# Substitutions in an antibody Fv against 4a-hydroxytetrahydrobiopterin dehydratase

The target is 4a-hydroxytetrahydrobiopterin dehydratase from Jeotgalibacillus.

Target sequence: MTLTIQEVKDRLSTLLDWEMNDEGQIQKNFSFESFQDGLHFLNQAAQEAERRGYTPCLSILGETVRIQLNTQGEEGFTENHFGLAHALERLYPDSSDF

Starting Fv, numbered sequentially along each chain: VH: EVQLVESGGGLVQPGKSLKLSCEASGFTFSKSSMHWVRQAPGRGLESVAYINKDGSIIKYADAVKGRFTVSRDNAKNLLFLQMNILKSEDTAMYYCARESKFRFYWGQGTMVTVSS VL: DIQMTQSPSSLPASLGDRVTINCQASQDISRFLNWYQQKPGKAPKLLIYYANRLKDGVPSRFSGSGSGRDSSFTISSLESEDIGSYYCQQIRDDLSTFGPGTKLEIK

In silico complex, binder last:
Amino acid sequence: MTLTIQEVKDRLSTLLDWEMNDEGQIQKNFSFESFQDGLHFLNQAAQEAERRGYTPCLSILGETVRIQLNTQGEEGFTENHFGLAHALERLYPDSSDF
Amino acid sequence: EVQLVESGGGLVQPGKSLKLSCEASGFTFSKSSMHWVRQAPGRGLESVAYINKDGSIIKYADAVKGRFTVSRDNAKNLLFLQMNILKSEDTAMYYCARESKFRFYWGQGTMVTVSS
Amino acid sequence: DIQMTQSPSSLPASLGDRVTINCQASQDISRFLNWYQQKPGKAPKLLIYYANRLKDGVPSRFSGSGSGRDSSFTISSLESEDIGSYYCQQIRDDLSTFGPGTKLEIK
């Protein structure tokens, strides 16, 4: 079920450093100490996305993995998009407790 | 190209009514939230009204509640602002604005002058 | 309503100066903040959206930063065409609100 504009803004407010790009995708760059660490994260992200039946845009350049979420033919964002974003945050090794 | 053209402004006496229109093109009007924003001469920008894509959510600035009514006709790509019981402090340039992807797209505005 | 303030209200500056305008919200607006330039007699022109995203076609000397309640807008090197009024706008709520504006002038 598509979220309202306010619901989308609410969800983005709970995600640090996620943003909307000019193509209307919700995206974040994740930095790593090495290419191999980034590639490992990218594989974990792909497995999590596949488990949710969702195929985001995943890319790696050097030590940076970029995750981009779009509606994939839906008219708006859903809880599933933000559920994936939160799952990726839990996988990210520098997302330590404070 | 997104285009918003406001019309219906003019000189009107206090206590009277005026209806503004905004004609939209270059985007899917029925999927966009729309706004009215005004600017009194020499003053800053002030939001007046908000209406979501299907009209199910409508918000007004306190200064205009009970006097102004925003509405839309999605079949005709028109946004309206009915202004009743006009006051001198309603004198302003009135802009129609589209909200999409966390940004506003603005029309050129229509001037409303409320004076005896 | 979320109240927005701006400082300074008037800003005399010389060509080539680095110019900074600050905006404060009465409550947390996350990154849902835009910056506008307005020339006399013209509609506002969007420069920055989502706190720090540069709108297409806007020169790179303009930038924005901040989240939460405090945001800033910077012109790295002032040019003569940058003279005008600048407004911040919160879009966290359905009904947005604007800062009172900053008039940028050549001193």

Every structure and binding outcome here is a prediction, with no experimental measurement behind it.

## Light-chain F32I

Light-chain Phe32, in CDR-L1, rests against Lys9 and Leu12 on a target helix. With F32I, predicted affinity is much lower than for the starting design. The variant cannot be placed reliably on the target, so its contacts are unknown. A short, branched side chain probably cannot cover the helix as the flat ring does.

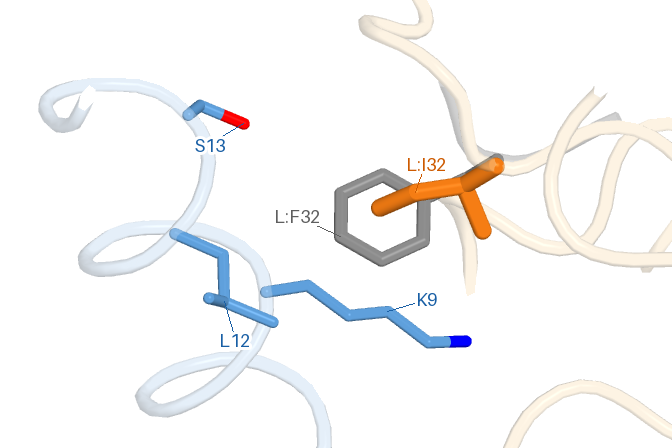
Light-chain F32I laid onto the earlier design's pose, with the old side chain in gray, the new one in orange and target Lys9, Leu12 and Ser13 in blue. These views use one predicted model apiece and draw its polar contacts as dashes; the description keeps to bonds found in a majority of the models.

## Heavy-chain E99D

Heavy-chain Glu99, in CDR-H3, forms a salt bridge with target Lys9. Shortening it with E99D is predicted to be neutral, and the starting design stays. Asp99 has no stable target contact. Heavy-chain Lys101 gains packing against target Glu23, while light-chain Arg31 loses its salt bridge to target Glu19. The direct bridge to target Lys9 appears dispensable.

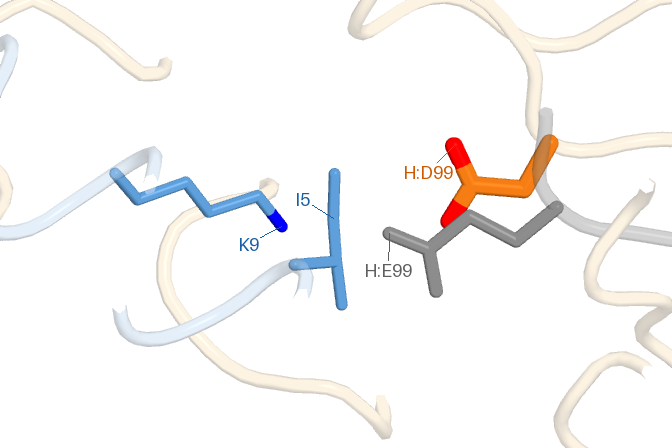
Heavy-chain E99D with target Ile5 and Lys9.

## Light-chain F32M

F32M puts a flexible methionine where light-chain Phe32 meets target Lys9 and Leu12. The variant ranks far lower and yields no trustworthy pose. Methionine and isoleucine are both hydrophobic, which suggests that this site needs the shape of the aromatic ring as well as its nonpolar surface.

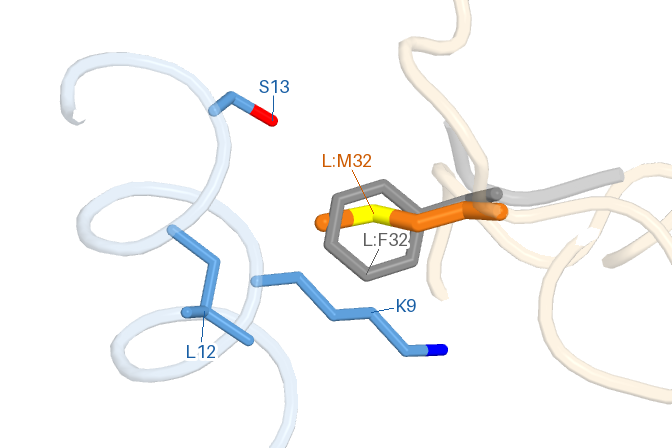
Light-chain F32M with target Lys9, Leu12 and Ser13.

## Light-chain D93S

Light-chain Asp93, in CDR-L3, only grazes target Gln6 and Lys9. D93S ranks about level with the starting design and is not kept. Ser93 still brushes target Gln6, and new packing appears between heavy-chain Glu99 and target Ile5 and between heavy-chain Phe102 and target Val8. The aspartate's charge seems to contribute little.

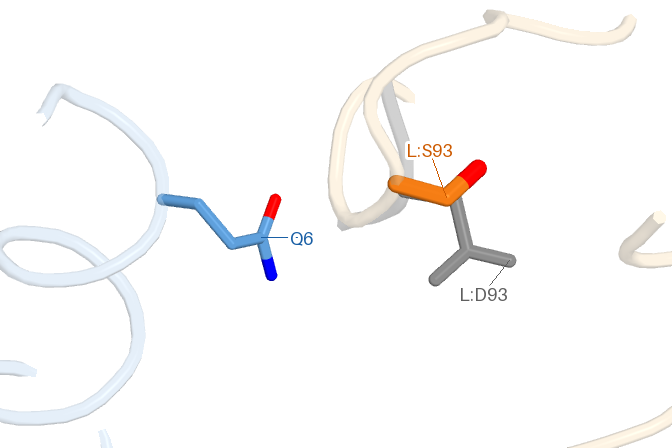
Light-chain D93S with target Gln6.

## Heavy-chain E99N

E99N replaces heavy-chain Glu99, the salt-bridge partner of target Lys9, with an uncharged amide. The predicted effect is negative, and the complex is too uncertain to assign contacts. Aspartate is nearly the same size as asparagine and is tolerated, so a negative charge near the target lysine may help even without a direct bridge.

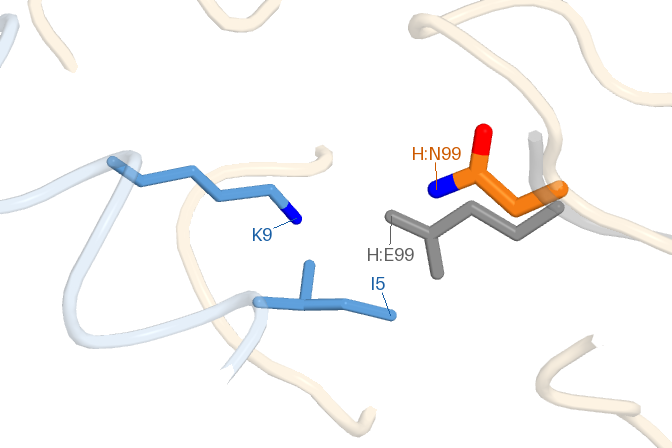
Heavy-chain E99N with target Ile5 and Lys9.

## Light-chain Y50V

Light-chain Tyr50, in CDR-L2, lies against Glu19 on a target strand. Y50V is predicted to be strongly deleterious. No dependable binding geometry emerges. Valine lacks both the ring and the hydroxyl, and is probably too short to reach across to the strand.

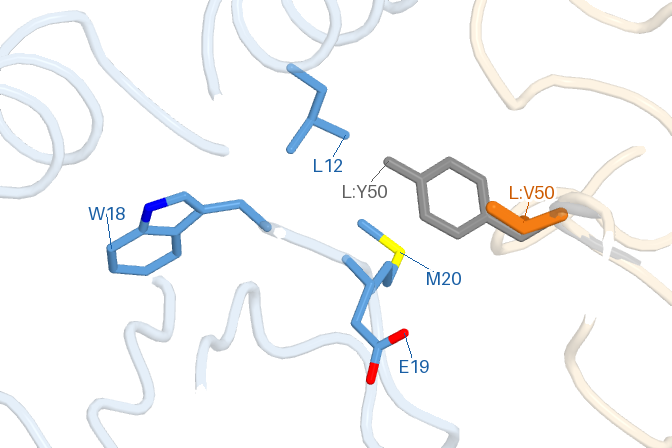
Light-chain Y50V laid onto the earlier design's pose, with target Leu12, Trp18, Glu19 and Met20.

## Heavy-chain R103K

Heavy-chain Arg103, in CDR-H3, makes a salt bridge with Asp22 in a target loop. R103K outperforms the starting design in silico and becomes the best design so far. Lys103 keeps the positive charge but makes only marginal contact with target Asp22, so the contacts do not explain the gain. A slimmer charged group may be easier to fit beside the loop.

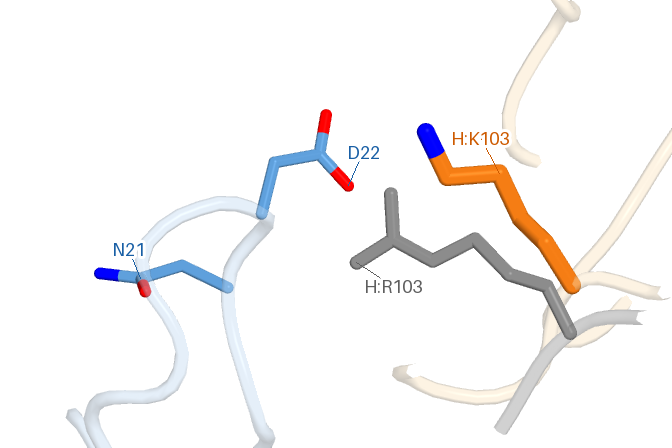
Heavy-chain R103K with target Asn21 and Asp22.

## Heavy-chain F102Y

Heavy-chain Phe102, in CDR-H3, nestles against target Lys9, Leu12 and Met20, spanning helix and strand. F102Y adds a hydroxyl to its ring, and the variant ranks lower than the best design so far.

Tyr102 keeps target Lys9 and Met20 but loses Leu12. Light-chain Arg92 and Asp94 lose side-chain hydrogen bonds to target Gln6, although Asp94 gains a backbone bond to it and heavy-chain Ile57 meets target Thr4. The polar hydroxyl probably suits this hydrophobic patch poorly and shifts the fit.

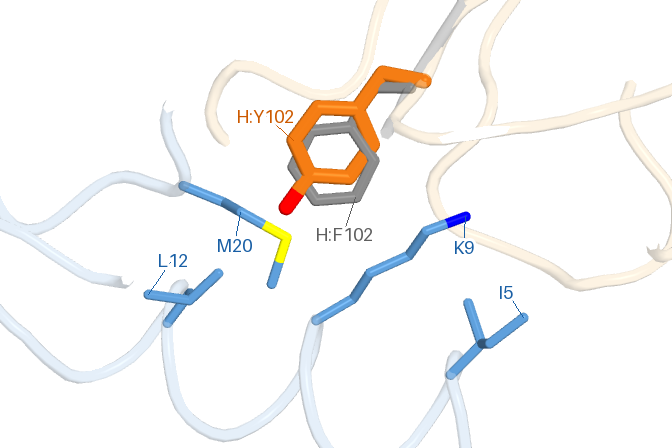
Heavy-chain F102Y with target Ile5, Lys9, Leu12 and Met20.

## Heavy-chain K103Y

K103Y puts an aromatic ring in place of heavy-chain Lys103, which lightly contacts target Asp22. Predicted affinity is lower, so lysine stays.

Tyr103 finds no lasting partner. Heavy-chain Phe102 gains packing with target Ile5, and light-chain Tyr50 hydrogen-bonds to the backbone of target Trp18, but light-chain Asp56 comes close to the similarly charged target Asp22. Removing a positive charge from this acidic neighborhood is a plausible cause of the drop.

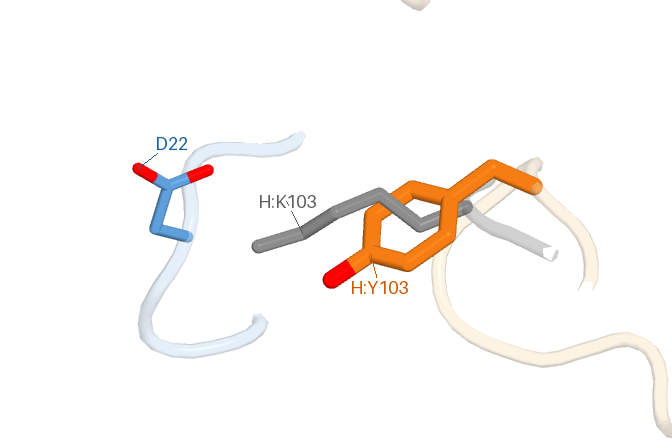
Heavy-chain K103Y with target Asp22.

## Heavy-chain Y50R

Heavy-chain Tyr50, in CDR-H2, sits just within reach of target Ile5. The Y50R variant underperforms in silico. Arg50 makes the same faint contact, so the contacts offer no explanation. One possibility is that a charged side chain fits the surrounding antibody structure less well than the ring.

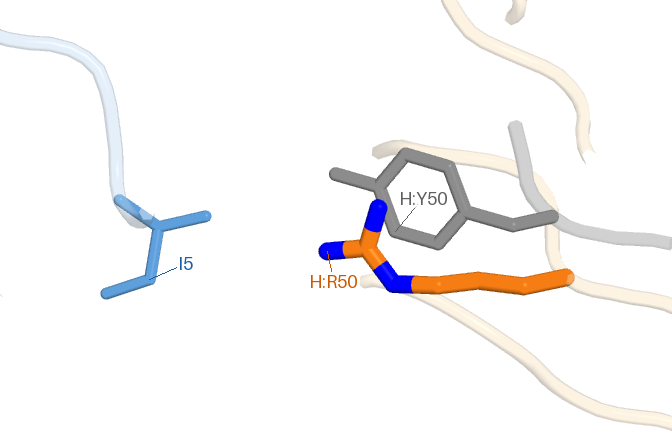
Heavy-chain Y50R with target Ile5.

## Heavy-chain K101A

In the best design so far, heavy-chain Lys101 of CDR-H3 hydrogen-bonds to the backbone of target Asp22 and leans on target Gly24. K101A trims it to a methyl group. The predicted effect is positive, and the substitution is carried forward with R103K.

Ala101 packs against target Met20. Light-chain Ser30 gains a hydrogen bond to target Ser13, as does light-chain Tyr50 to the backbone of target Trp18. There are costs too: light-chain Arg31 loses its salt bridge to target Glu19, and light-chain Tyr49 and Arg53 lose hydrogen bonds to target Asp22 and the Met20 backbone, respectively. Light-chain Asp56 also approaches the like charge of target Asp22. A small side chain may let CDR-H3 settle against the strand well enough to outweigh these changes.

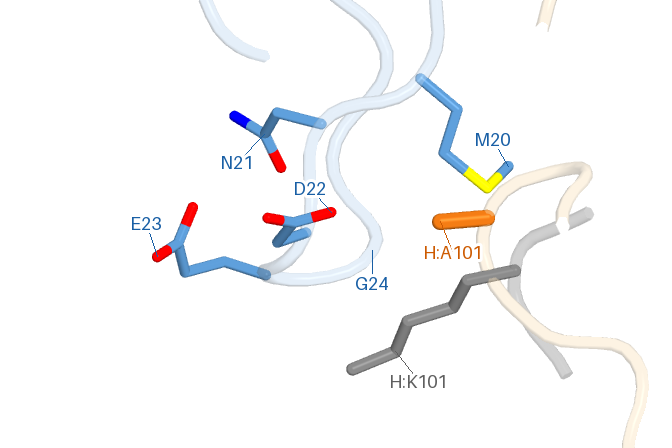
Heavy-chain K101A with target Met20, Asn21, Asp22, Glu23 and Gly24.

## Light-chain I91W

Light-chain Ile91, in CDR-L3, hydrogen-bonds to target Lys9 through its backbone. I91W has a large negative predicted effect. Trp91 keeps that bond and adds packing against the same lysine, and light-chain Arg31 gains a salt bridge to target Asp17. However, heavy-chain Ala101 shifts from target Met20 to Asp22. The bulky indole probably crowds the interface, at a cost that the added contacts do not repay.

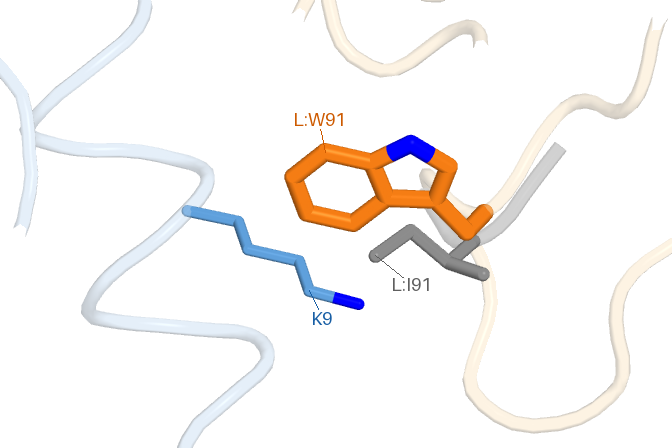
Light-chain I91W with target Lys9.

## Heavy-chain S100T

Heavy-chain Ser100, in CDR-H3, has no persistent target contact in the best design so far. S100T is predicted to be neutral and is not adopted. Thr100 does not engage the target either, suggesting that the extra methyl group has room but nothing useful to touch.

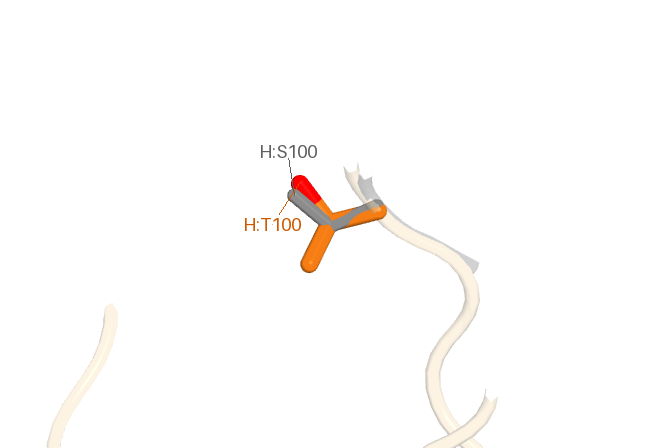
Heavy-chain S100T, with no target residue near enough to be drawn.

## Heavy-chain A101S

A101S adds a hydroxyl to heavy-chain Ala101, which sits against target Met20. Predicted affinity is essentially unchanged, and alanine stays. Ser101 preserves the packing and adds a hydrogen bond to the backbone of target Asn21. That bond may only just offset the cost of taking the hydroxyl out of water. Small size seems to be the useful property here.

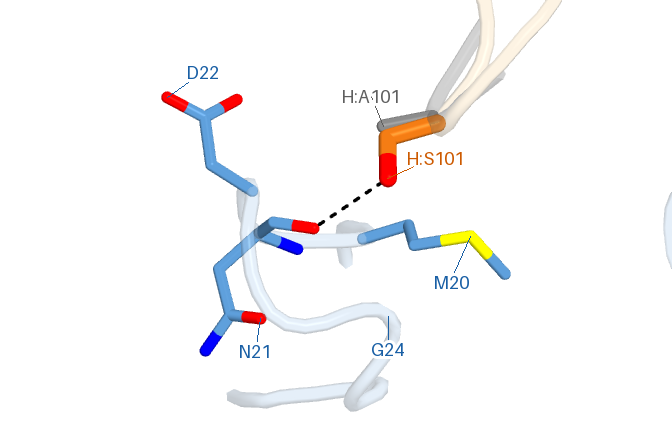
Heavy-chain A101S with target Met20, Asn21, Asp22 and Gly24.

## Light-chain R53S

Light-chain Arg53, in CDR-L2, forms a salt bridge with target Glu19. R53S is predicted to be deleterious. Ser53 only skims target Glu19 and Met20. The likely reason is that serine has neither the length nor the charge to pair with the glutamate, which has already lost light-chain Arg31 as a partner.

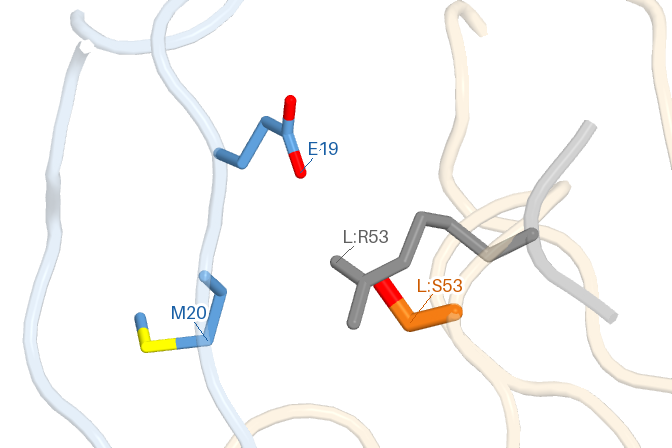
Light-chain R53S with target Glu19 and Met20.

## Heavy-chain F102Q

F102Q places a polar amide where heavy-chain Phe102 contacts target Lys9, Leu12 and Met20. The variant underperforms in silico by a wide margin, and its position on the target is unresolved. Together with the milder loss for tyrosine, this suggests that the patch favors a ring, and preferably a fully nonpolar one.

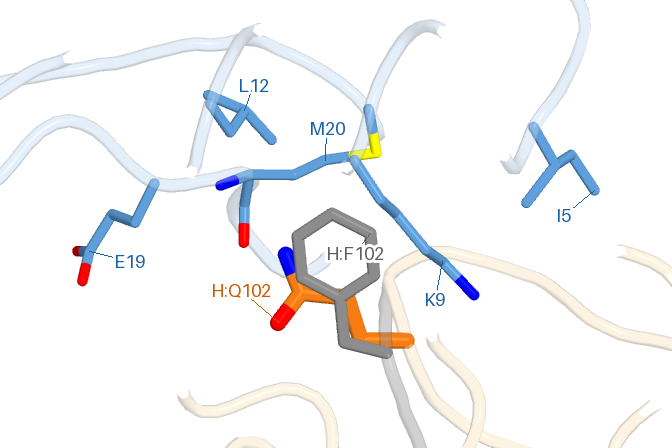
Heavy-chain F102Q with target Ile5, Lys9, Leu12, Glu19 and Met20.

## Light-chain I91A

I91A shrinks light-chain Ile91, whose link to target Lys9 is a backbone hydrogen bond. Predicted affinity is higher than for the best design so far, and the substitution is kept.

Ala91 retains the backbone bond, while contacts change across CDR-H3. Heavy-chain Ser100 and Tyr105 gain hydrogen bonds to target Asp22, and heavy-chain Ala101 adds packing with target Asn21. Light-chain Asp56 is no longer close to target Asp22, and heavy-chain Glu99 loses its salt bridge to target Lys9. Given the opposite result with tryptophan, less bulk here probably gives CDR-H3 room to fit the target loop.

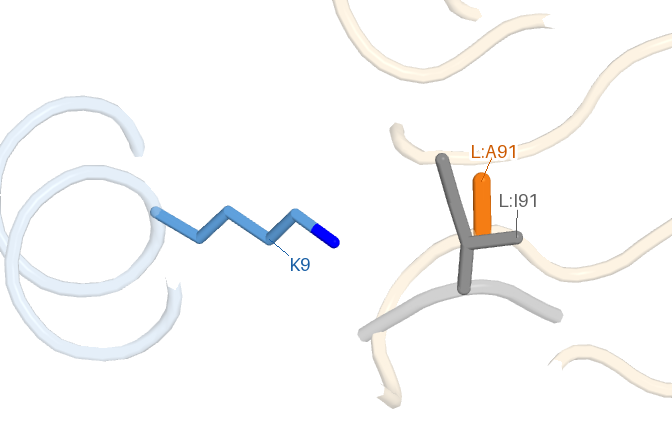
Light-chain I91A with target Lys9.

## Heavy-chain K101A and R103K with light-chain I91A

The best design overall combines these three substitutions. It ranks far higher than the starting design, though its interface is predicted with only moderate confidence.

Final Fv: VH: EVQLVESGGGLVQPGKSLKLSCEASGFTFSKSSMHWVRQAPGRGLESVAYINKDGSIIKYADAVKGRFTVSRDNAKNLLFLQMNILKSEDTAMYYCARESAFKFYWGQGTMVTVSS VL: DIQMTQSPSSLPASLGDRVTINCQASQDISRFLNWYQQKPGKAPKLLIYYANRLKDGVPSRFSGSGSGRDSSFTISSLESEDIGSYYCQQARDDLSTFGPGTKLEIK

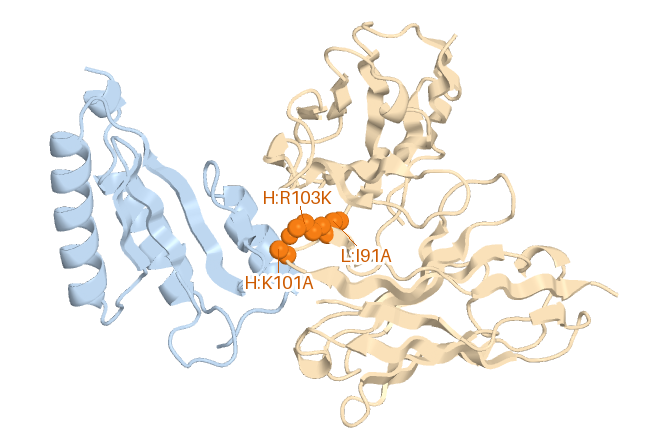
The whole final complex, with the target in pale blue, the binder in pale orange and the side chains that differ from the start as orange spheres.

## What this target wants from a binder

The predictions favor an aromatic core. Light-chain Phe32 and heavy-chain Phe102 cover target Lys9 and Leu12, with the latter also reaching target Met20, while light-chain Tyr50 lies along target Trp18 and Glu19. Every substitution that removes one of these rings lowers predicted affinity sharply, and even an added hydroxyl at heavy-chain 102 is unfavorable.

Around the core, they favor complementary charges: arginine at light-chain 53 for target Glu19, and lysine at heavy-chain 103, which forms a salt bridge with target Asp22 in the final model. An acidic residue at heavy-chain 99 appears useful even without a direct bridge. Light-chain Arg92 and Asp94 contact target Gln6, and Arg92 also pairs with target Asp10, but no variant tests those two positions.

Small side chains are preferred at light-chain 91, where alanine ranks highest, and at heavy-chain 101, where alanine and serine are comparable. The modest changes at light-chain 93 and heavy-chain 100 make little difference. The predictions argue against removing the core rings, neutralizing the complementary charges, placing arginine at heavy-chain 50, or adding bulk at light-chain 91, even when that bulk brings new contacts.